# Designing a minibinder against ChrR

Target, the anti-ECF sigma factor ChrR from Pseudomonas (possibly one domain of it): MRIDTSDPLAWQQQDSREICPLFSAKNEQVCLLRLRPDDPLFTQGIDSAELLVLSGQIETAGQSFERGSWMRLPPGTYPDIAAGSQGATVYLKTGHLLDMPTEA

Starting binder, 74 residues: QESSEYEFFKELYRAFKKIHKRIAKSKNYEDEIFIFKLKDGSEIKFLYFAKYDADDFFGSALQALAYAYLKLNQ

Backbone model:
Amino acid sequence: MRIDTSDPLAWQQQDSREICPLFSAKNEQVCLLRLRPDDPLFTQGIDSAELLVLSGQIETAGQSFERGSWMRLPPGTYPDIAAGSQGATVYLKTGHLLDMPTEA
Amino acid sequence: QESSEYEFFKELYRAFKKIHKRIAKSKNYEDEIFIFKLKDGSEIKFLYFAKYDADDFFGSALQALAYAYLKLNQ
């Protein structure tokens, strides 16, 4: 099934952010995420995450991750990662890097 | 006419390949931010944690690039 990200119905509102779900499996969730300026990326702890910045920037620890930047985050809590002054749209993948190994 | 977006993603692909080769050469690799300068002078950053990058970094990164390319072509 193909998702048209230009269609407003592909996006779901969650608080101040918009989410466009792309894929879901037991150990893998993939979405696009739109953040308003200064919105935190994560409001709770994560199992793991990978992201690609599609527009705007993500800021953490005094570093700016502009469009095209990528990060992989181990399980943890990341309250300081947030969109910059222009907001951000990111490709976000979570859960796929379950701490080694869950069963294998 | 879509060459600027195509060239951008080609640059990202090349950057990902360079980082992947560097990781593949390392046996005791520390967490690192890689900085890559694009042709227009802007910088992209790759935050990577060695504990979680050994087995599927490149494949996962390519999936992200493929999706980003498709999104920008709609």

The site is a stretch of target β-structure and its nearby loops. The binder's second strand pairs backbone to backbone with the target's Trp70 and Arg72. Its first helix lies against the target's Arg67 and Gly68, and its second crosses Glu50, Leu52 and Tyr91.

All structures and effects on binding here are a prediction model's best guesses, not measurements. Each trial modifies the parent, the best design so far, and swaps are carried forward only if they improve on it.

## The first helix and the strand edge

Trial 1 is Leu12→His, and computed binding goes down. Leucine packs on the target's Gly68; histidine does too, adding a hydrogen bond to its backbone. However, the binder's Phe16 leaves the target's Trp70, and the new bond may not repay that loss or the burial of a polar ring.

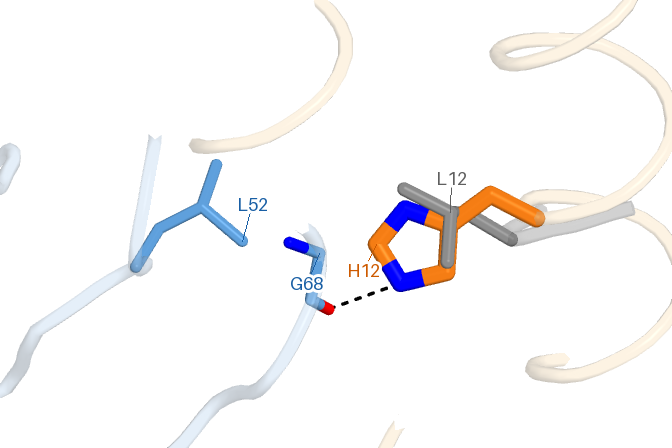
Leu12→His near the target's Leu52 and Gly68, with the old side chain gray, the new one orange and target residues blue. The close-ups each come from a single predicted structure, whose polar contacts are dashed; some don't hold up in repeat predictions, and the text doesn't count them.

With Phe49→Glu in trial 2, the modelled interface deteriorates sharply. The loop phenylalanine rests on the target's Pro74, whereas the glutamate variant cannot be placed reliably. A carboxylate is probably a poor partner for proline's nonpolar ring.

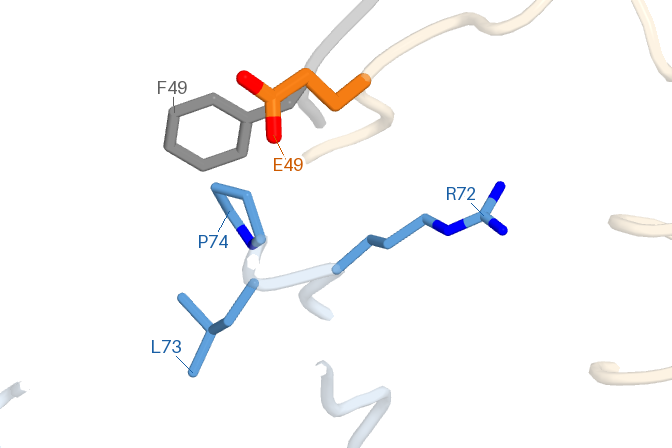
Phe49→Glu beside the target's Arg72, Leu73 and Pro74.

Trial 3, Phe9→Asn + Lys45→Arg, is inferior by the score. The binder's Phe9 only grazes the target's Arg67, but its Lys45 hydrogen-bonds to the target's Gln63, Ser64, Ser69 and Trp70, largely through backbone atoms. The variant's position is uncertain, and either swap could be responsible.

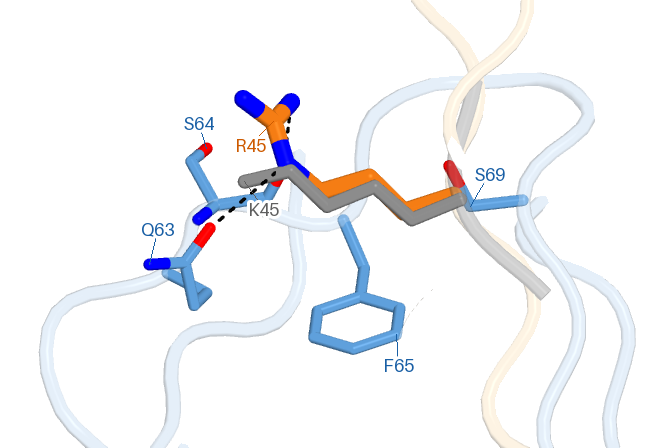
Lys45→Arg with the target's Gln63, Ser64, Phe65 and Ser69.

In trial 4, Tyr52→Ala + Phe57→Asp, computed binding drops steeply. The tyrosine covers the target's Arg72, Pro74 and Pro75, and the phenylalanine lies on its Trp70. With both rings gone, no dependable pose emerges, and their contributions cannot be separated.

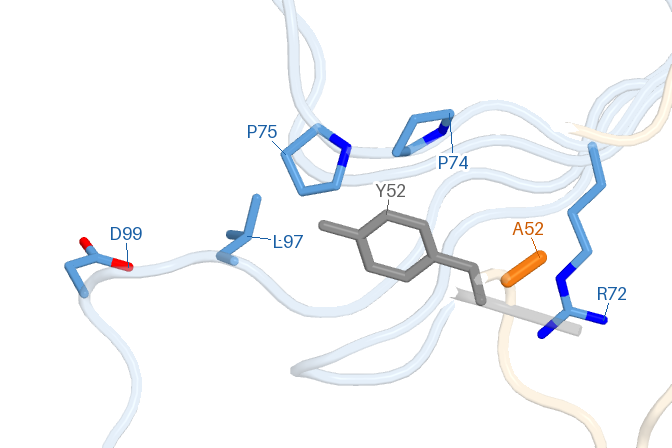
Tyr52→Ala near the target's Arg72, Pro74, Pro75, Leu97 and Asp99.

Glu5→Asp, trial 5, leaves computed binding about level. Both acids form a salt bridge with the target's Arg67, so side-chain length seems to matter little here.

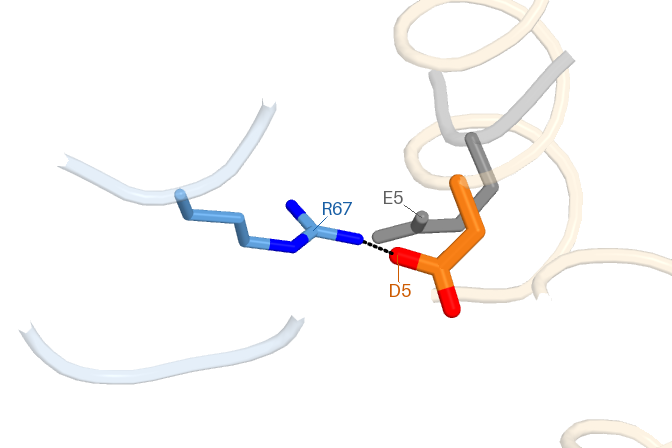
Glu5→Asp facing the target's Arg67.

Trial 6 combines Ile44→Glu + Phe46→Tyr + Lys71→Gln, and the modelled interface deteriorates. Tyrosine keeps the packing on the target's Trp70, and glutamine settles against its Ile3 and Thr5. Glutamate, though, gives up isoleucine's fit on the target's Gly68. Glycine leaves exposed backbone that a nonpolar group can cover, so this is a plausible cost, although not an isolated one.

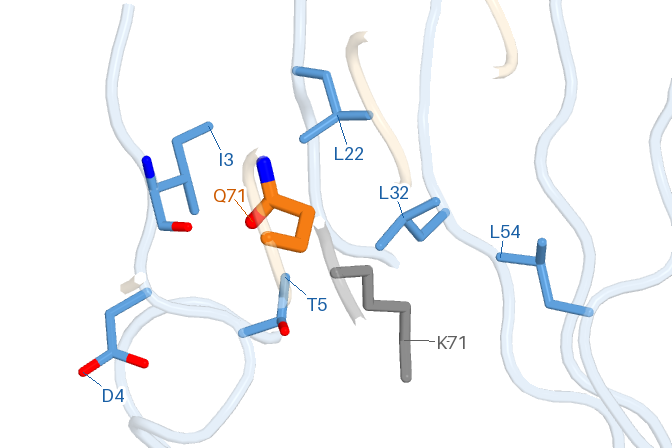
Lys71→Gln among the target's Ile3, Thr5, Leu22, Leu32 and Leu54.

## The second helix and the loop before it

Computed binding goes up in trial 7, Phe49→Leu + Tyr67→Asn. Leucine preserves the nonpolar contact with the target's Pro74. Asparagine gives up tyrosine's reach to the target's Leu22 and Leu32 but hydrogen-bonds to its Tyr91, while the binder's Lys71 takes up contact with Leu22. The smaller residue may let the helix seat better, though the credit cannot be divided. Both swaps enter the parent.

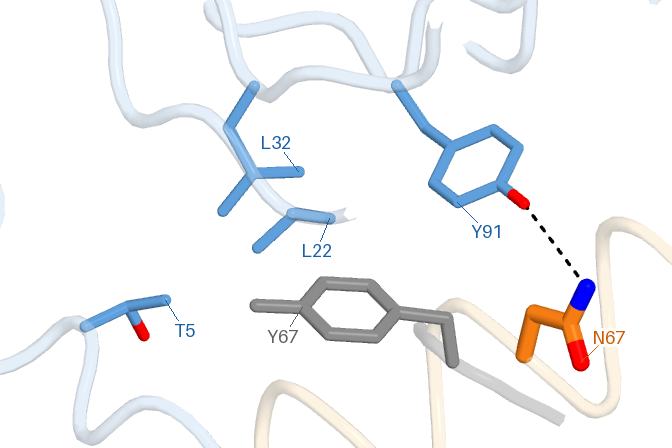
Tyr67→Asn with the target's Thr5, Leu22, Leu32 and Tyr91.

Trial 8, Phe8→Trp + Ser60→Asp + Leu72→Tyr, proves inferior by the score. The binder shifts, with tryptophan reaching the target's Leu54 and tyrosine spreading along its N-terminus. Aspartate loses serine's hydrogen bonds to the target's Glu50 and Arg72, and the binder's Asp56 loses its salt bridge to that arginine. Repulsion from Glu50 may contribute, as may the added bulk.

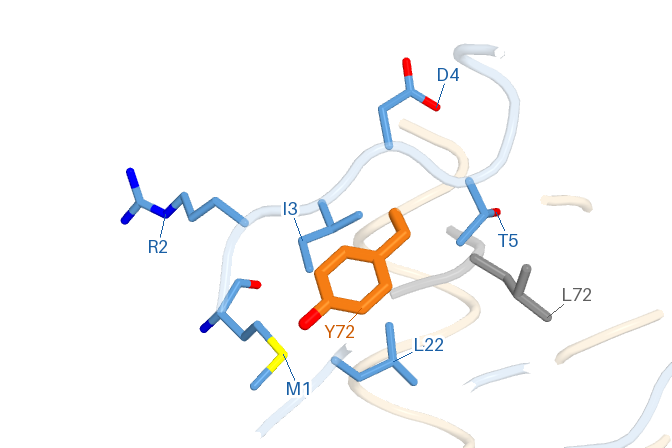
Leu72→Tyr beside target residues Met1 to Thr5 and Leu22, with the old binder laid onto the new pose.

For Ile44→Val + Tyr52→Ala in trial 9, computed binding goes down. Valine still sits on the target's Gly68, but alanine scarcely reaches the target's Arg72, where tyrosine packed. The lost ring is the likelier cause, and new backbone bonds to Arg72 apparently do not compensate.

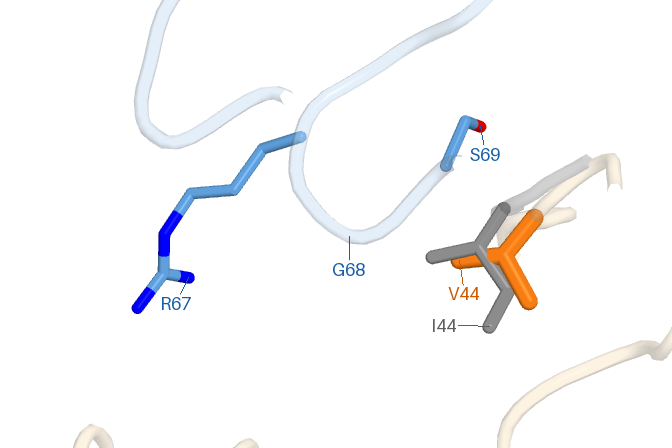
Ile44→Val by the target's Arg67, Gly68 and Ser69.

Trial 10 makes Leu12→Val + Leu65→Gly, and the modelled interface deteriorates. Valine retains the contact with the target's Gly68, while glycine abandons leucine's packing on its Leu52. The pose moves, breaking the salt bridge between the binder's Asp56 and the target's Arg72. Glycine may also loosen the helix.

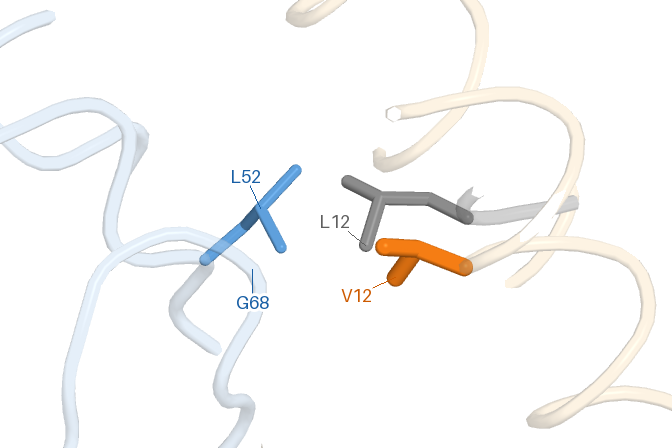
Leu12→Val near the target's Leu52 and Gly68.

The swaps of trial 11, Glu30→Lys + Ile33→Thr + Lys71→Ile, give a design superior by the score, and it becomes the parent. Binder position 30 has no lasting target contact in either form, and threonine largely withdraws from the target's Gln63. Isoleucine packs on the target's Leu22 as lysine did, perhaps suiting that nonpolar neighbor better. The contacts alone do not explain the gain.

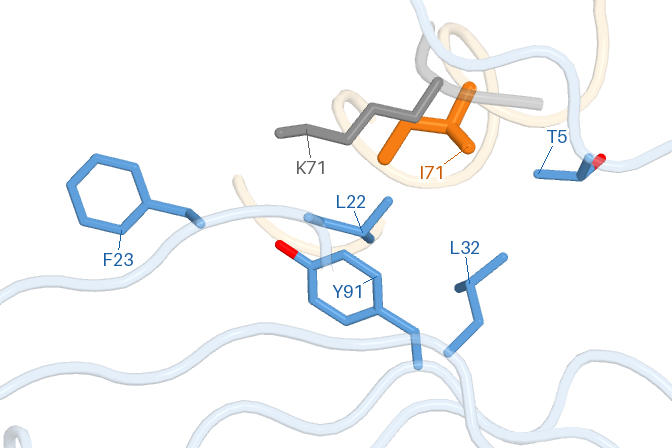
Lys71→Ile near the target's Thr5, Leu22, Phe23, Leu32 and Tyr91.

Trial 12, Ala64→Ser, makes no appreciable difference to computed binding. Either small side chain fits against the target's Tyr91, and the hydroxyl finds no hydrogen-bond partner on the target.

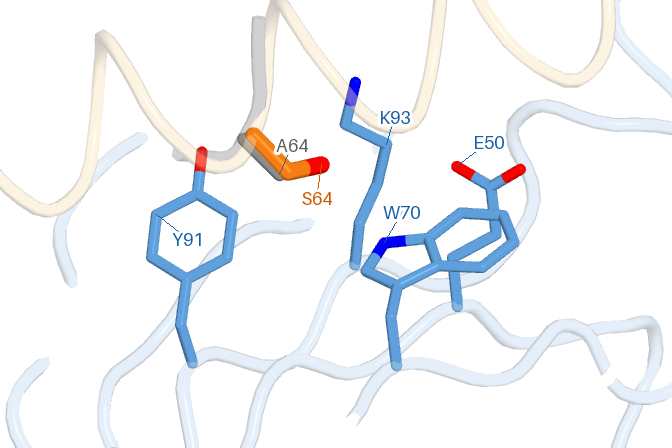
Ala64→Ser amid the target's Glu50, Trp70, Tyr91 and Lys93.

## Around the target's Leu52, Trp70 and Arg72

In trial 13, Phe16→Trp + Lys51→Arg, computed binding goes down. Arginine touches the target's Pro74 just as lysine does. Tryptophan keeps phenylalanine's contact with the target's Trp70 and adds its Leu52, but the binder's Leu65 loses that same leucine. The larger ring may simply displace a neighbor.

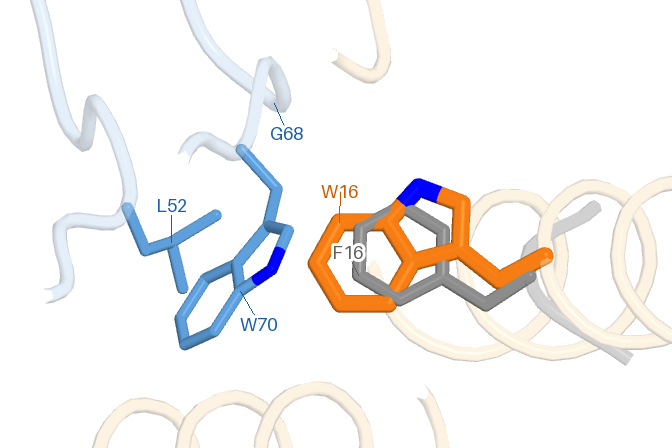
Phe16→Trp with the target's Leu52, Gly68 and Trp70.

The modelled interface holds about steady in trial 14, Phe46→Leu + Ala68→Leu + Gln74→Pro. The binder's Leu46 stays on the target's Trp70, and its Leu68 packs on the target's Leu54 and Tyr91, which alanine only brushed. Meanwhile, proline loses glutamine's hydrogen bond to the target's Ile3 backbone, and the binder's Asn67 lets go of Tyr91. Gains and losses may cancel.

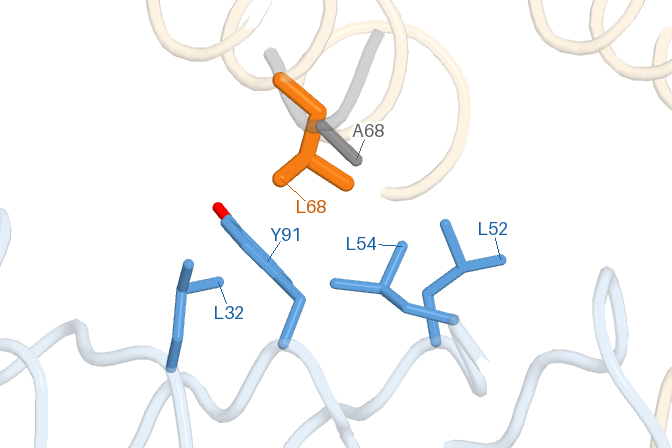
Ala68→Leu among the target's Leu32, Leu52, Leu54 and Tyr91.

Trial 15, Lys45→Leu + Leu49→Tyr + Ser60→Glu, comes out inferior by the score. Leucine maintains the strand pairing but lacks lysine's hydrogen bond to the target's Ser64 backbone. Tyrosine keeps the packing on the target's Arg72 and Pro74. Glutamate gains a salt bridge to the target's Lys93, yet puts a like charge beside its Glu50, where serine made a hydrogen bond. Both the lost bonds and the repulsion are suspects.

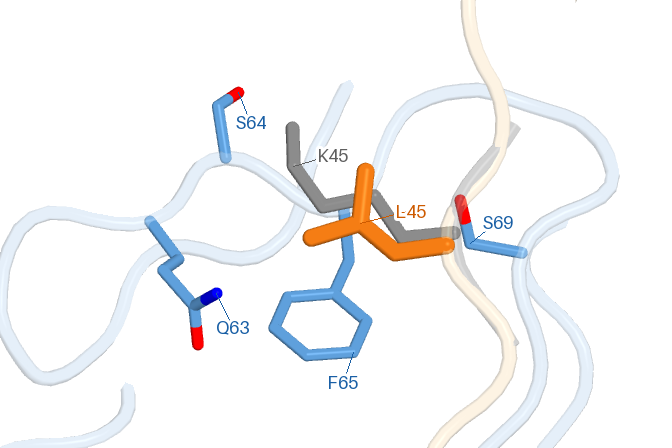
Lys45→Leu with the target's Gln63, Ser64, Phe65 and Ser69.

With Phe57→Asp alone in trial 16, the modelled interface improves, and the swap joins the parent. Phenylalanine packs on the target's Trp70 and Arg72; aspartate instead hydrogen-bonds to the tryptophan and forms a salt bridge with the arginine. Both can donate hydrogen bonds, which probably makes a carboxylate the better match. This points to Tyr52→Ala as the problem in trial 4, although the parent has changed since.

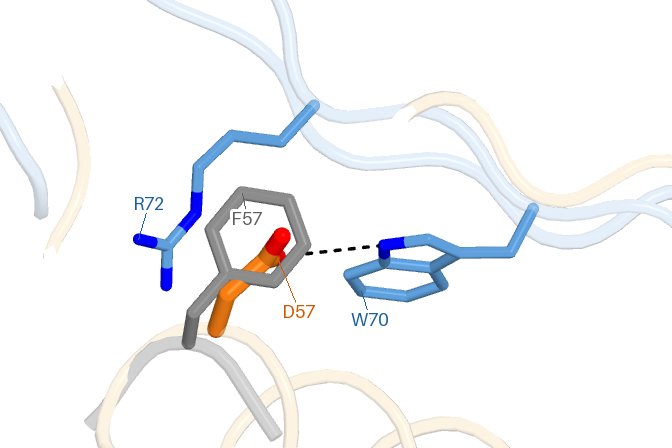
Phe57→Asp beside the target's Trp70 and Arg72.

Trial 17 applies Ile44→Val + Tyr52→Ala to this parent, and computed binding goes down. Valine holds the target's Gly68, but alanine cannot replace tyrosine across its Arg72, Pro74 and Leu97. The binder's Asp56 also loses its salt bridge, and Asp57 its bond to the target's Trp70, suggesting that the ring helps position both acids.

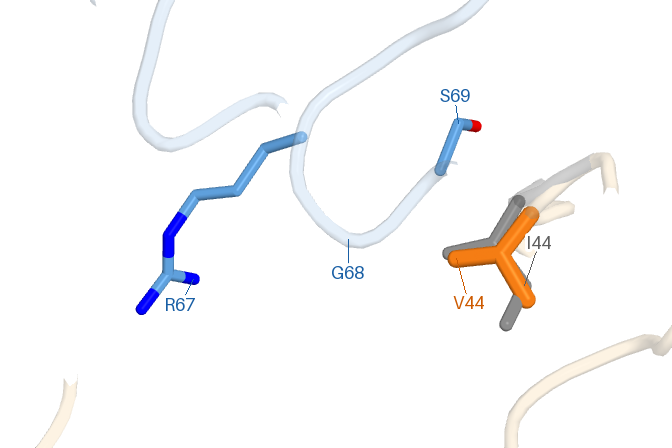
Ile44→Val next to the target's Arg67, Gly68 and Ser69.

Trial 18, Phe8→Tyr + Ala64→Ser + Leu72→Glu, is far inferior by the score. Tyrosine adds hydrogen bonds to the backbone of the target's Arg67 and Gly68, and glutamate trades packing on its Leu54 for a bond to Thr5. But the binder shifts, serine loses alanine's contacts with the target's Trp70 and Tyr91, and the loop comes off Pro74. Peripheral bonds seem a poor exchange for this packing.

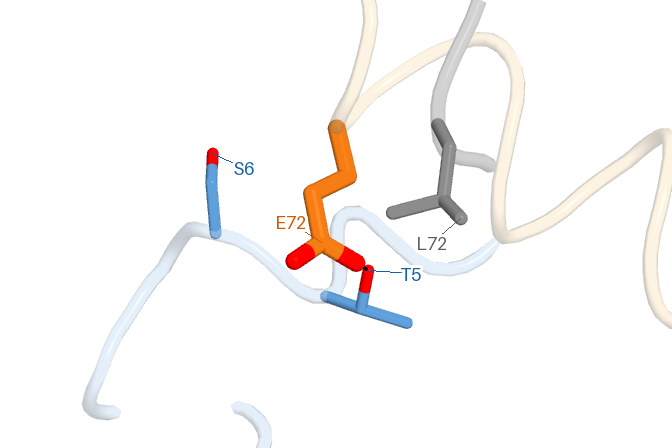
Leu72→Glu by the target's Thr5 and Ser6, with the old binder laid onto the new pose.

Under Tyr52→Ala + Ala64→Ser in trial 19, computed binding falls heavily. The loop loses its cover over the target's Arg72, Pro74 and Leu97, and the binder's acids lose the same bonds as in trial 17. Serine keeps the target's Tyr91 but not its Trp70. Though harmless in trial 12, it may cost more now that the parent's alanine touches that tryptophan.

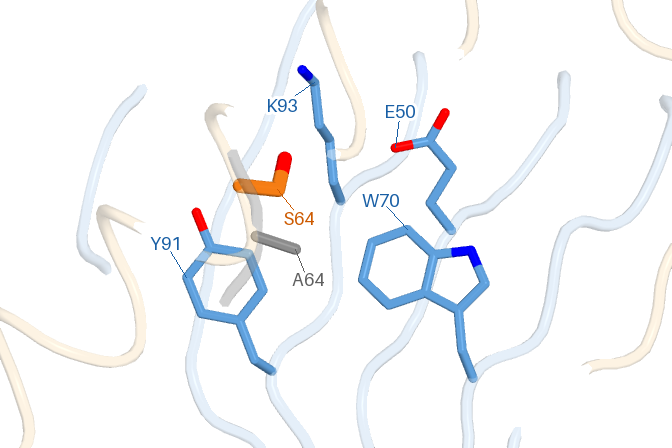
Ala64→Ser near the target's Glu50, Trp70, Tyr91 and Lys93.

## What the target asks of a binder

The best design comes from trial 16 and carries Glu30→Lys + Ile33→Thr + Phe49→Leu + Phe57→Asp + Tyr67→Asn + Lys71→Ile. Its predicted binding is far better than that of the start, and its interface is modelled with confidence.

Its sequence: QESSEYEFFKELYRAFKKIHKRIAKSKNYKDETFIFKLKDGSEIKFLYLAKYDADDDFGSALQALANAYLILNQ

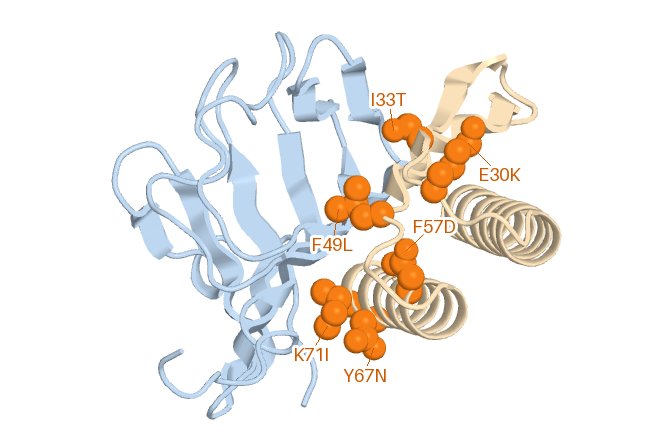
The final complex, with the target pale blue, the binder pale orange and side chains that differ from the start as orange spheres.

The predictions favor a binder built around the target's Trp70 and Arg72. The binder's Lys45 and Leu47 pair with the target strand, while Asp56 and Asp57 meet the arginine's charge. A nonpolar residue at binder position 49 covers the target's Pro74, with Tyr52 alongside. Every variant with alanine at 52 fares worse, although that swap is never tested alone.

Along the second helix, the models prefer a small, neutral Ser60 and a compact Ala64. With less certainty, they favor Asn67 against the target's Tyr91 and aliphatic residues at binder positions 71 and 72 over the target's leucines. On the other flank, the binder's Leu12 and Ile44 cover the target's Gly68, and either acid serves at position 5.

The changes to avoid are glutamate at binder position 49, histidine at 12 and probably an acid at 60, beside the target's Glu50. Added bulk or new bonds at the rim bring no predicted benefit in designs that also disturb the central contacts.